# Editing a nanobody against a bacterial IS110 family transposase

The target was a bacterial IS110 family transposase, possibly a single domain of it: MPMLAEQVDAVIGCDTHRDSHALEMTAPNGVPISQLEIRNDQHGFAEAVSWIAEHAPGPRFVVGLEGTRSYGVGLTRVLLAAGLMVVEVERPRRPARRRGKT

The starting nanobody, numbered sequentially along its chain, was: QVQLVESGGGLVQPGGRLRLSCAASGFTLAIFEVQWYRQSPGTERELVAAIEPLLGPADYGDSVKGRFTISRDNAKTTVYLEMNSLKPEDTATYYCSATRKTTEYWGRGTQVTVSS

Predicted structure:
Amino acid sequence: MPMLAEQVDAVIGCDTHRDSHALEMTAPNGVPISQLEIRNDQHGFAEAVSWIAEHAPGPRFVVGLEGTRSYGVGLTRVLLAAGLMVVEVERPRRPARRRGKT
Amino acid sequence: QVQLVESGGGLVQPGGRLRLSCAASGFTLAIFEVQWYRQSPGTERELVAAIEPLLGPADYGDSVKGRFTISRDNAKTTVYLEMNSLKPEDTATYYCSATRKTTEYWGRGTQVTVSS
């Protein structure tokens, strides 16, 4: 029997940006299951919820999401309202954006 | 551990109302269809109401249409059955079930008794 700590069938990672978000569903062993890119708007959020409901391989999963209070705030709100477990993923520290390239 | 736990049953007079709750733990209830069934001794289990994943829609057995309402609060991982205008014929053990693909979970039931 697995430990009582998290028993999940998938982890969903979400890389958030101003206009869009990239979601990746992975098995607990790290194997990719499905990916989705959505617009950062209500239409995209509904698309994400439907995609999760359709492709989750089992009844337990967690969404790890960047910027829950910034670019990811809209998606976070929709996911929580749908009853999904959301945890915030901290961004790795990065050098200042001094390179300015496109 | 996966659990479905019904609550809210009890003794109520005809014409009364009750609200049943089905609280889920250990799994993501939002992606499951949830059903309420009821059964009286010596009878077969009867589907009372069902609600599709996420936001619905809902469907009802003929004997309860217009009197019962199923709803879900996915953030609280709970599904409700509002029962109004209760009749003695509604007396039964009420069971909550959650289904998705080949997965099926059942609660242990809560008793509703409608009597003077």

All structures and effects on binding described here came from computation, and none was measured experimentally.

## 1. p.Arg100Gln and p.Tyr105Ser

The edits p.Arg100Gln and p.Tyr105Ser, both in the binder's CDR3 loop, were predicted to weaken binding relative to the starting design, the initial parent. They removed a positive charge and an aromatic ring. Neither design could be placed reliably on the target, so contacts offered no explanation.

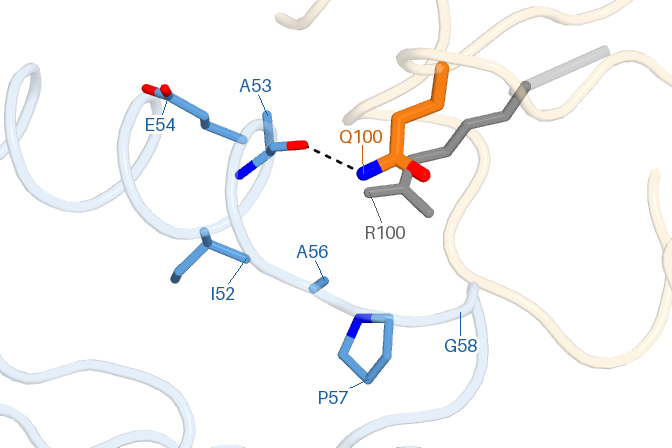
The p.Arg100Gln edit near target Ala53, Glu54 and Ala56, with the old side chain gray, the new one orange and target residues blue. These views use one predicted model apiece and draw its polar contacts as dashes; the description keeps to bonds found in a majority of the models.

## 2. p.Arg100Met and p.Tyr105Glu

Combining p.Arg100Met with p.Tyr105Glu was also predicted to weaken binding. A hydrophobic chain replaced the arginine and an acid replaced the tyrosine, but the binder's placement remained too uncertain to interpret.

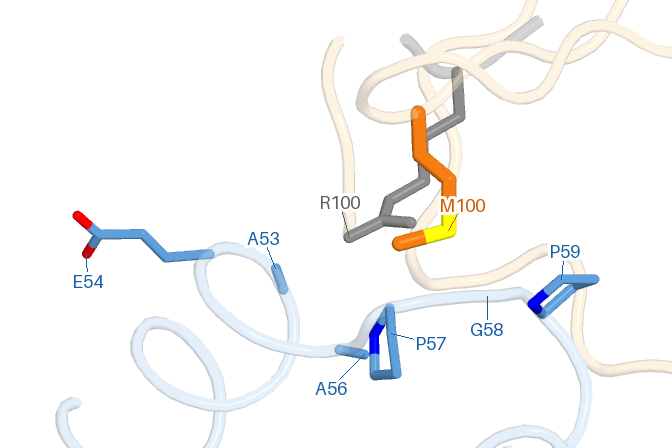
The p.Arg100Met edit near target Ala56, Pro57 and Gly58.

## 3. p.Arg100Gln

On its own, p.Arg100Gln was predicted to weaken binding. There was still no dependable pose, but this mutant isolated the edit, suggesting that arginine's charge or reach mattered. The starting design remained the parent.

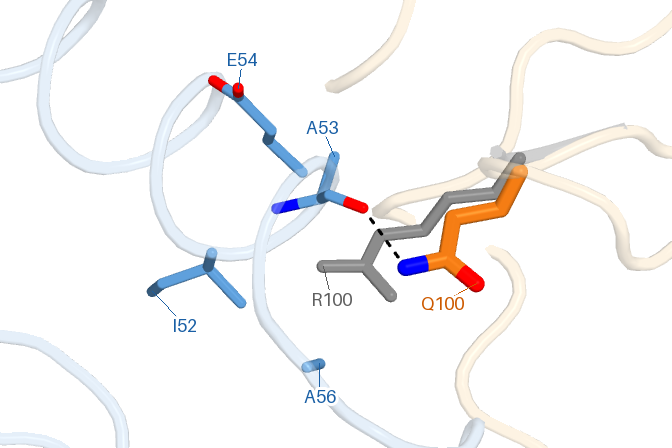
The p.Arg100Gln edit near target Ala53, Glu54 and Ala56, with the old binder overlaid on the new pose.

## 4. p.Lys101Arg and p.Thr103Ile

Together, p.Lys101Arg and p.Thr103Ile in CDR3 were predicted to strengthen binding. A defined pose emerged, with binder Arg101 hydrogen-bonding to the backbone of target Glu54 and Ala56, and binder Ile103 resting against target Pro59. Arginine can donate hydrogen bonds to carbonyls exposed where a helix ends, while isoleucine suits proline's nonpolar ring. Either could have helped, and both were carried forward.

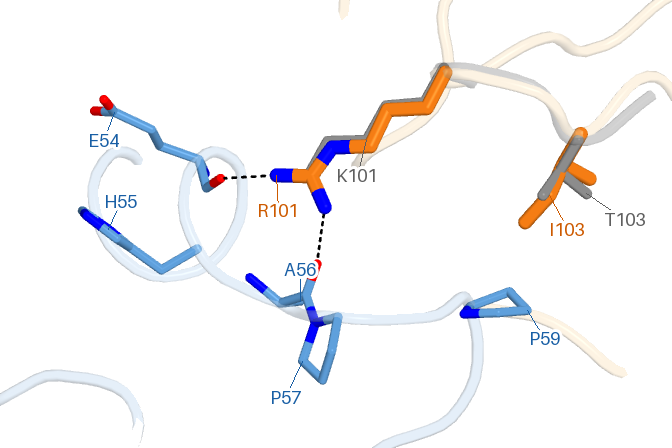
The p.Lys101Arg and p.Thr103Ile edits near target Glu54, Ala56 and Pro59.

## 5. p.Phe27Glu

In CDR1, p.Phe27Glu was predicted to weaken binding sharply. The parent's Phe27 only grazed target Pro59, yet the mutant had no reliable pose. The aromatic ring may have supported the shape of CDR1, or a charge may have been unwelcome beside the proline.

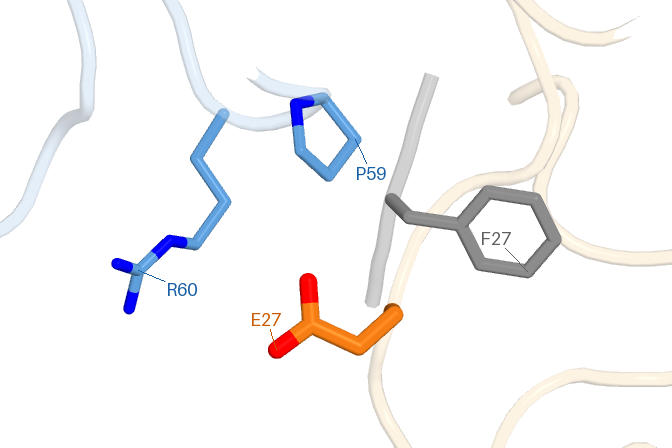
The p.Phe27Glu edit near target Pro59 and Arg60.

## 6. p.Phe32Met

Another CDR1 edit, p.Phe32Met, was predicted to strengthen binding greatly. Both old and new side chains lay against target Pro59. However, binder Thr28 and Ile31 now also packed against that proline, and binder Arg100 against target Gly58, while binder Ala75 lost its backbone hydrogen bond with target Ala81. Flexible methionine may have let its neighbors settle closer than a rigid ring allowed. This mutant became the parent.

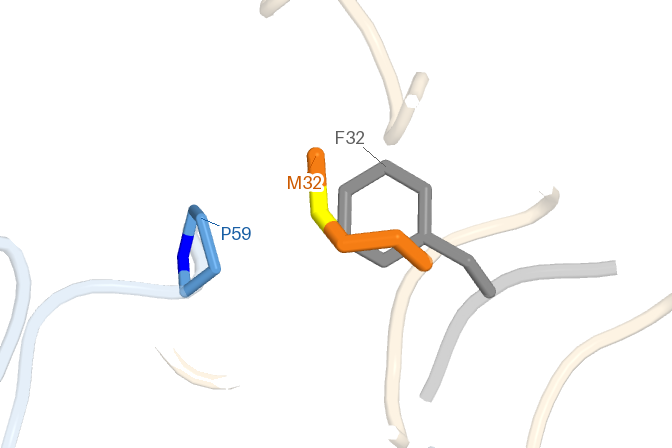
The p.Phe32Met edit beside target Pro59.

## 7. p.Arg100Trp and p.Arg101Lys

Pairing p.Arg100Trp with p.Arg101Lys was predicted to weaken binding substantially. Binder Arg100 had hydrogen-bonded to the backbone of target Ala53 and Ala56, whereas tryptophan only packed along target Ala56, Pro57 and Gly58. Binder Lys101 lacked arginine's bond to the target Glu54 backbone, and binder Thr28 and Leu54 each lost some packing. Nonpolar contact apparently could not replace the hydrogen bonds at the helix end.

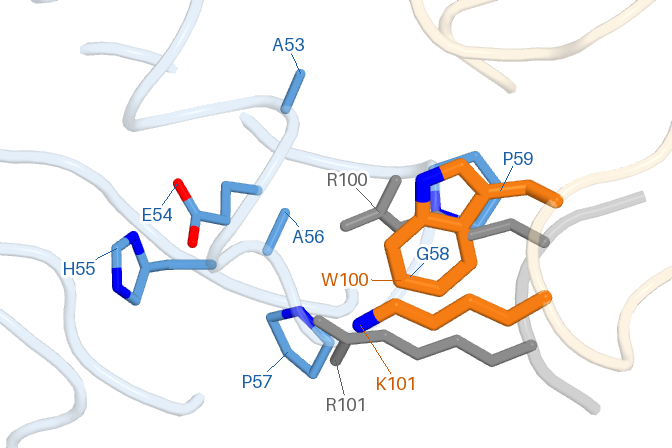
The p.Arg100Trp and p.Arg101Lys edits near target Ala53, Glu54, Ala56 and Gly58.

## 8. p.Gly26Glu and p.Ala30Leu

The CDR1 edits p.Gly26Glu and p.Ala30Leu were predicted to weaken binding severely. Binder Glu26, like glycine, merely brushed target Arg60. Binder Leu30 reached target Leu84, where alanine had only skimmed target Ala82. Meanwhile, binder Thr28 lost its hydrogen bonds to the target Pro59 backbone, and binder Arg100 left target Gly58. Added bulk or the loss of glycine's flexibility may have displaced the loop.

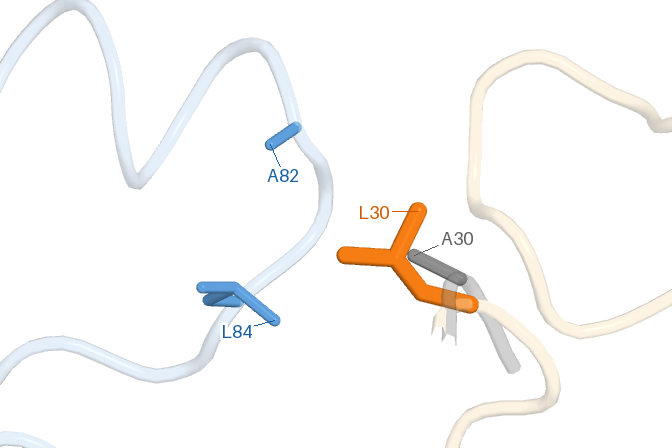
The p.Ala30Leu edit near target Ala82 and Leu84.

## 9. p.Arg101Lys and p.Ile103Glu

A mutant carrying p.Arg101Lys and p.Ile103Glu was predicted to weaken binding markedly. In the parent, these positions had bonded to the target Glu54 backbone and covered target Pro59, but the mutant could not be placed with confidence. Lysine offers fewer hydrogen-bond donors and glutamate is a poor partner for proline, so either may have contributed.

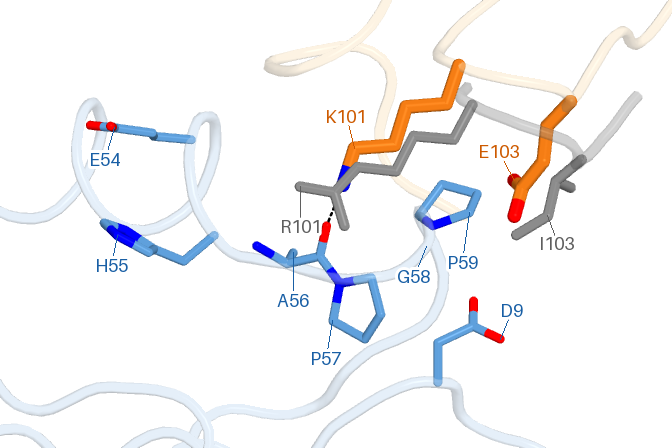
The p.Arg101Lys and p.Ile103Glu edits near target Glu54 and Pro59.

## 10. p.Arg100Glu and p.Arg101Ile

With p.Arg100Glu and p.Arg101Ile, binding was predicted to weaken greatly. No reliable pose remained. Neither new side chain could donate the hydrogen bonds that the arginines had made to target Ala53, Glu54 and Ala56. Glutamate was also probably ill suited to the partial negative charge at a helix's C-terminal end.

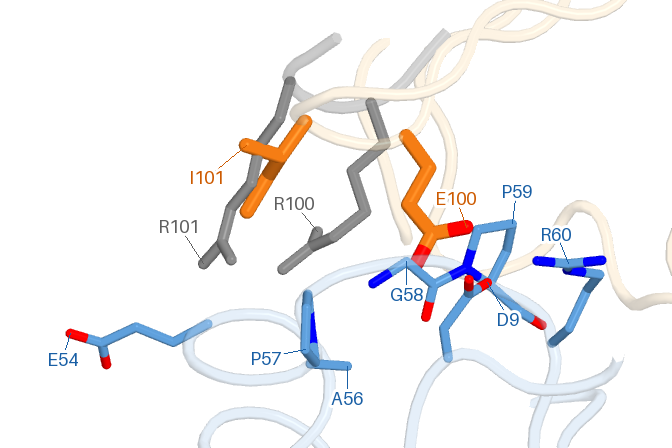
The p.Arg100Glu and p.Arg101Ile edits near target Glu54, Ala56 and Gly58, with the mutant overlaid on the parent's pose.

## 11. p.Arg100Lys and p.Thr102Asp

Introducing p.Arg100Lys and p.Thr102Asp was predicted to strengthen binding. Binder Lys100 preserved arginine's backbone bonds to target Ala53 and Ala56 and its packing against Gly58, and added packing against Ala56. Binder position 102 had no consistent target contact before or after, and binder Thr28 lost its packing against target Pro59. Lysine may have fitted more snugly, though an indirect effect of aspartate remained possible. Both edits entered the parent.

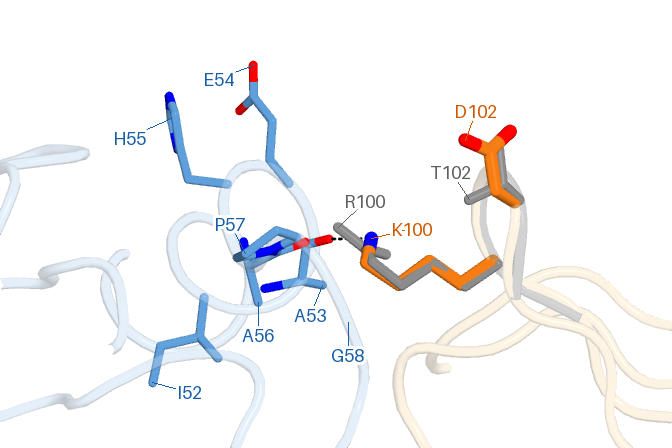
The p.Arg100Lys and p.Thr102Asp edits near target Ala53, Ala56 and Gly58.

## 12. p.Ile31Val and p.Leu54Phe

Combining p.Ile31Val in CDR1 with p.Leu54Phe in CDR2 was predicted to weaken binding considerably. The shorter binder Val31 still touched target Pro59 and Phe61 but no longer reached Ala53. Binder Phe54 kept leucine's contacts with target Val49 and Ala53 and added Ala82. Valine may have left a gap, or the ring may have crowded the helix.

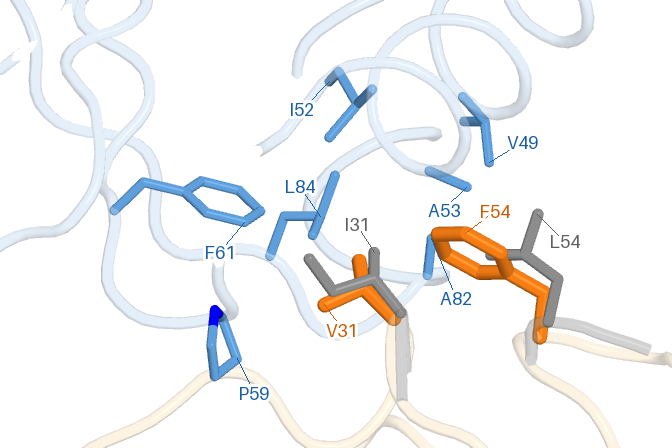
The p.Ile31Val and p.Leu54Phe edits near target Val49, Ala53, Pro59 and Phe61.

## 13. p.Leu54Arg and p.Lys100Arg

The pair p.Leu54Arg and p.Lys100Arg was predicted to weaken binding sharply. Binder Arg54 traded packing against target Val49 and Ala53 for a hydrogen bond and packing with Ser50. Binder Arg100 kept lysine's hydrogen bonds but not its packing. Binder Thr28 shifted its packing from target Leu84 to Pro59, and binder Asn74 left target Ala82. Since earlier parents had tolerated Arg100, the charge at position 54 was the likelier culprit.

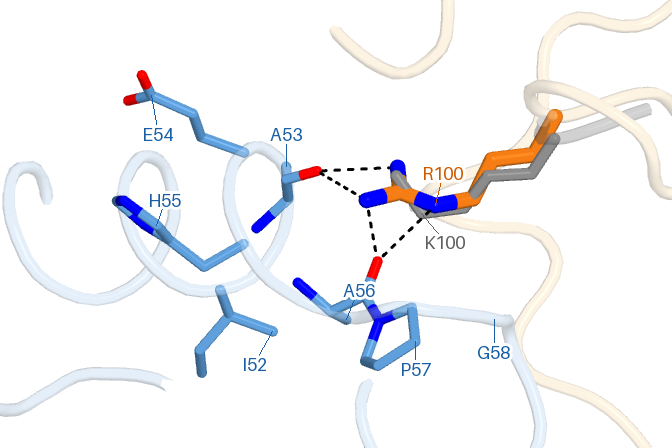
The p.Lys100Arg edit near target Ala53, Ala56 and Gly58.

## 14. p.Gly26Ala and p.Phe27Trp

Making p.Gly26Ala and p.Phe27Trp together was predicted to weaken binding substantially. Binder position 26 went from grazing target Arg60 to grazing Met85, and binder Trp27 lay against target Arg60 and Phe61 instead of Pro59. Binder Thr28 exchanged its hydrogen bonds with target Pro59 for one to the Gly83 backbone, while binder Lys100 moved its packing from target Gly58 to Pro57. The enlarged residues seemed to push CDR1 out of register.

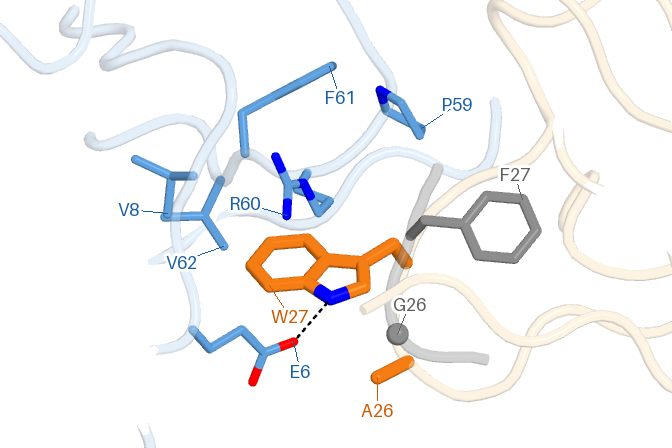
The p.Gly26Ala and p.Phe27Trp edits near target Pro59, Arg60 and Phe61.

## 15. p.Thr28Ser and p.Ile103Phe

With p.Thr28Ser and p.Ile103Phe, binding was predicted to weaken. Binder Ser28 retained threonine's hydrogen bonds to target Pro59 and contact with Phe61 but, lacking the methyl group, lost Leu84. Binder Phe103 spread beyond target Pro59 to Asp9 and Gly58. The missing methyl may have mattered, although the larger ring could also have fitted poorly.

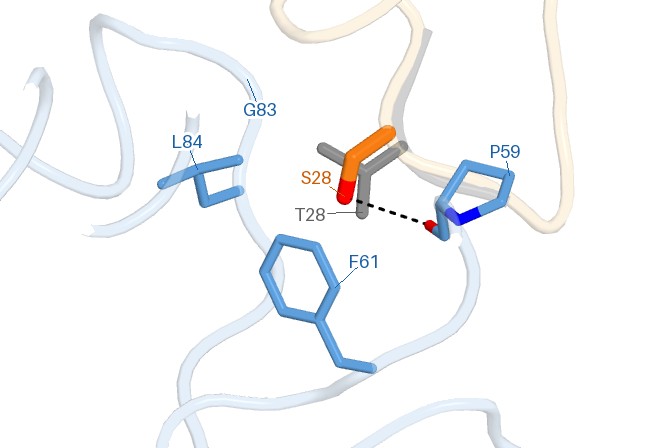
The p.Thr28Ser edit near target Pro59, Phe61 and Leu84.

## 16. p.Thr28Ile and p.Leu54Tyr

The edits p.Thr28Ile and p.Leu54Tyr were predicted to weaken binding greatly. Binder Ile28 kept the backbone-to-backbone bond with target Pro59 and the packing against Phe61 and Leu84, losing the hydroxyl's hydrogen bond. Binder Tyr54 still met target Val49 but swapped Ala53 for Ala82. Either side chain may have been too bulky.

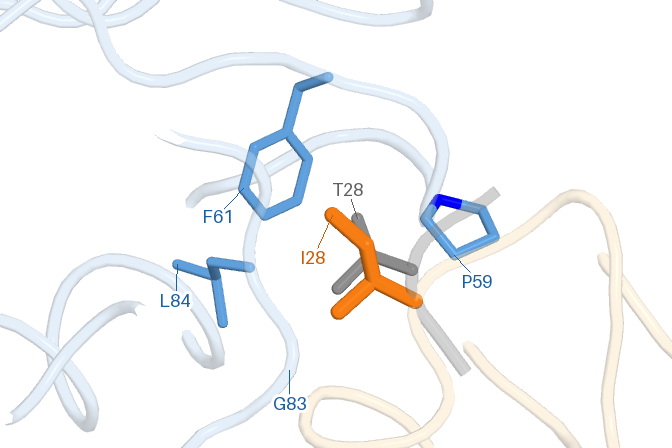
The p.Thr28Ile edit near target Pro59, Phe61 and Leu84.

## 17. p.Leu54Val

Alone, p.Leu54Val was predicted to weaken binding. Binder Leu54 had spanned target Val49 and Ala53, one helical turn apart, but valine reached only Val49. Hydrophobic character was apparently insufficient without leucine's length.

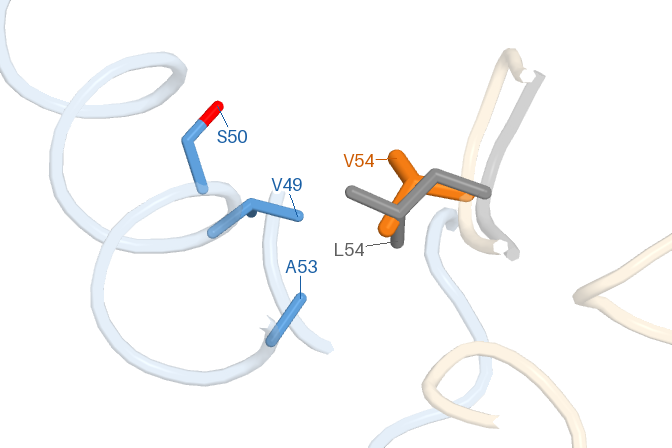
The p.Leu54Val edit near target Val49, Ser50 and Ala53.

## 18. p.Thr28Val and p.Leu55Glu

Pairing p.Thr28Val with p.Leu55Glu in CDR2 was predicted to strengthen binding. Valine has threonine's shape, with a methyl replacing the hydroxyl. Binder Val28 gave up the side-chain hydrogen bond but kept the backbone bond with target Pro59, and packed against that proline as well as Phe61 and Leu84. Binder position 55 made no lasting target contact in either form. A better nonpolar fit was plausible, though the glutamate's share was unknown. Both edits were kept.

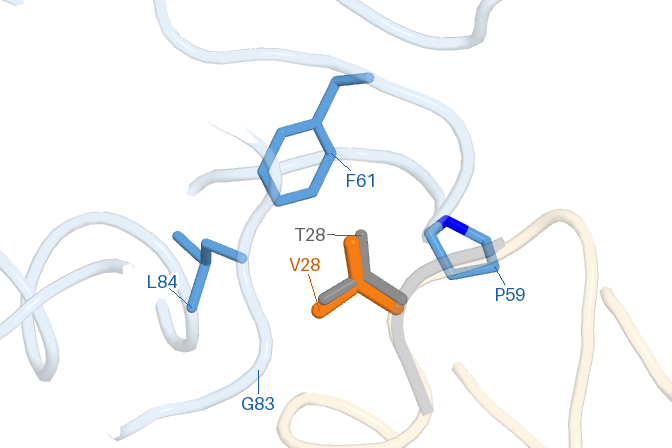
The p.Thr28Val edit near target Pro59, Phe61 and Leu84.

## 19. p.Ile31Glu

The single edit p.Ile31Glu was predicted to weaken binding severely. Binder Ile31 had nestled among target Ala53, Pro59 and Phe61, and the mutant had no trustworthy pose. Burying a carboxylate among these nonpolar residues was probably too costly.

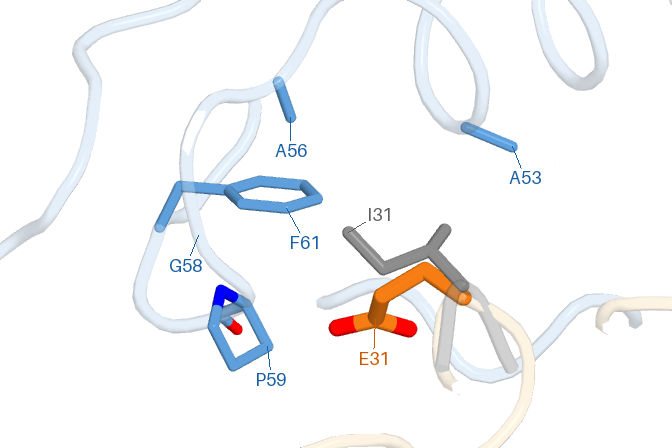
The p.Ile31Glu edit near target Ala53, Pro59 and Phe61, with the mutant overlaid on the parent's pose.

## The final design and what the target wants

Mutant 18 was the best overall, with a confidently modelled interface and far stronger predicted binding than the start. It carried p.Thr28Val, p.Phe32Met, p.Leu55Glu, p.Arg100Lys, p.Lys101Arg, p.Thr102Asp and p.Thr103Ile.

Its sequence was: QVQLVESGGGLVQPGGRLRLSCAASGFVLAIMEVQWYRQSPGTERELVAAIEPLEGPADYGDSVKGRFTISRDNAKTTVYLEMNSLKPEDTATYYCSATKRDIEYWGRGTQVTVSS

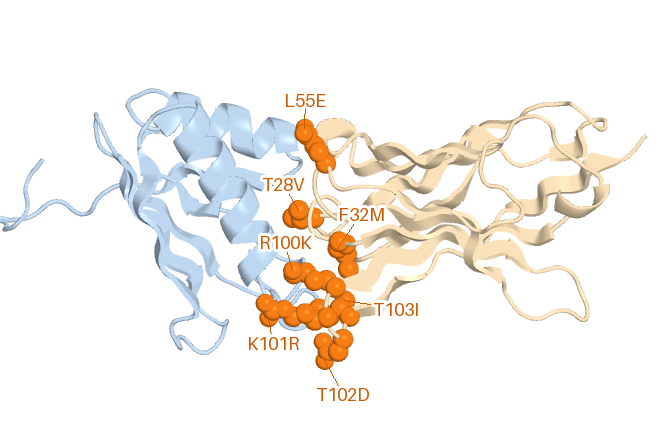
The final complex, with the target pale blue, the binder pale orange and side chains that differ from the start as orange spheres.

The predictions favored surrounding target Pro59 with nonpolar and aromatic side chains: binder Phe27, Val28, Ile31, Met32, Ile103 and Tyr105. Position 32 preferred flexible methionine to phenylalanine. Compact Val28, whose backbone bonded to the proline, also reached target Phe61 and Leu84, while Ile31 bridged to target Ala53. Binder Leu54 suited target Val49 and Ala53, and framework residues Val2 and Asn74 rested against target Arg60 and Ala82, respectively.

At the helix end, the predictions favored long, positively charged hydrogen-bond donors: binder Lys100 for the backbone of target Ala53 and Ala56, and binder Arg101 for that of target Glu54 and His55.

They disfavored glutamate at binder positions 27 and 31, a shorter side chain at 54, and removing the positive charge at 100. On the less certain evidence of paired edits, they also argued against replacing Arg101, putting an acid at 103, adding bulk at 26, 27 or 30, and placing aromatic or charged residues at 54. New acidic residues were retained only at binder positions 55 and 102, which made no steady contact with the target.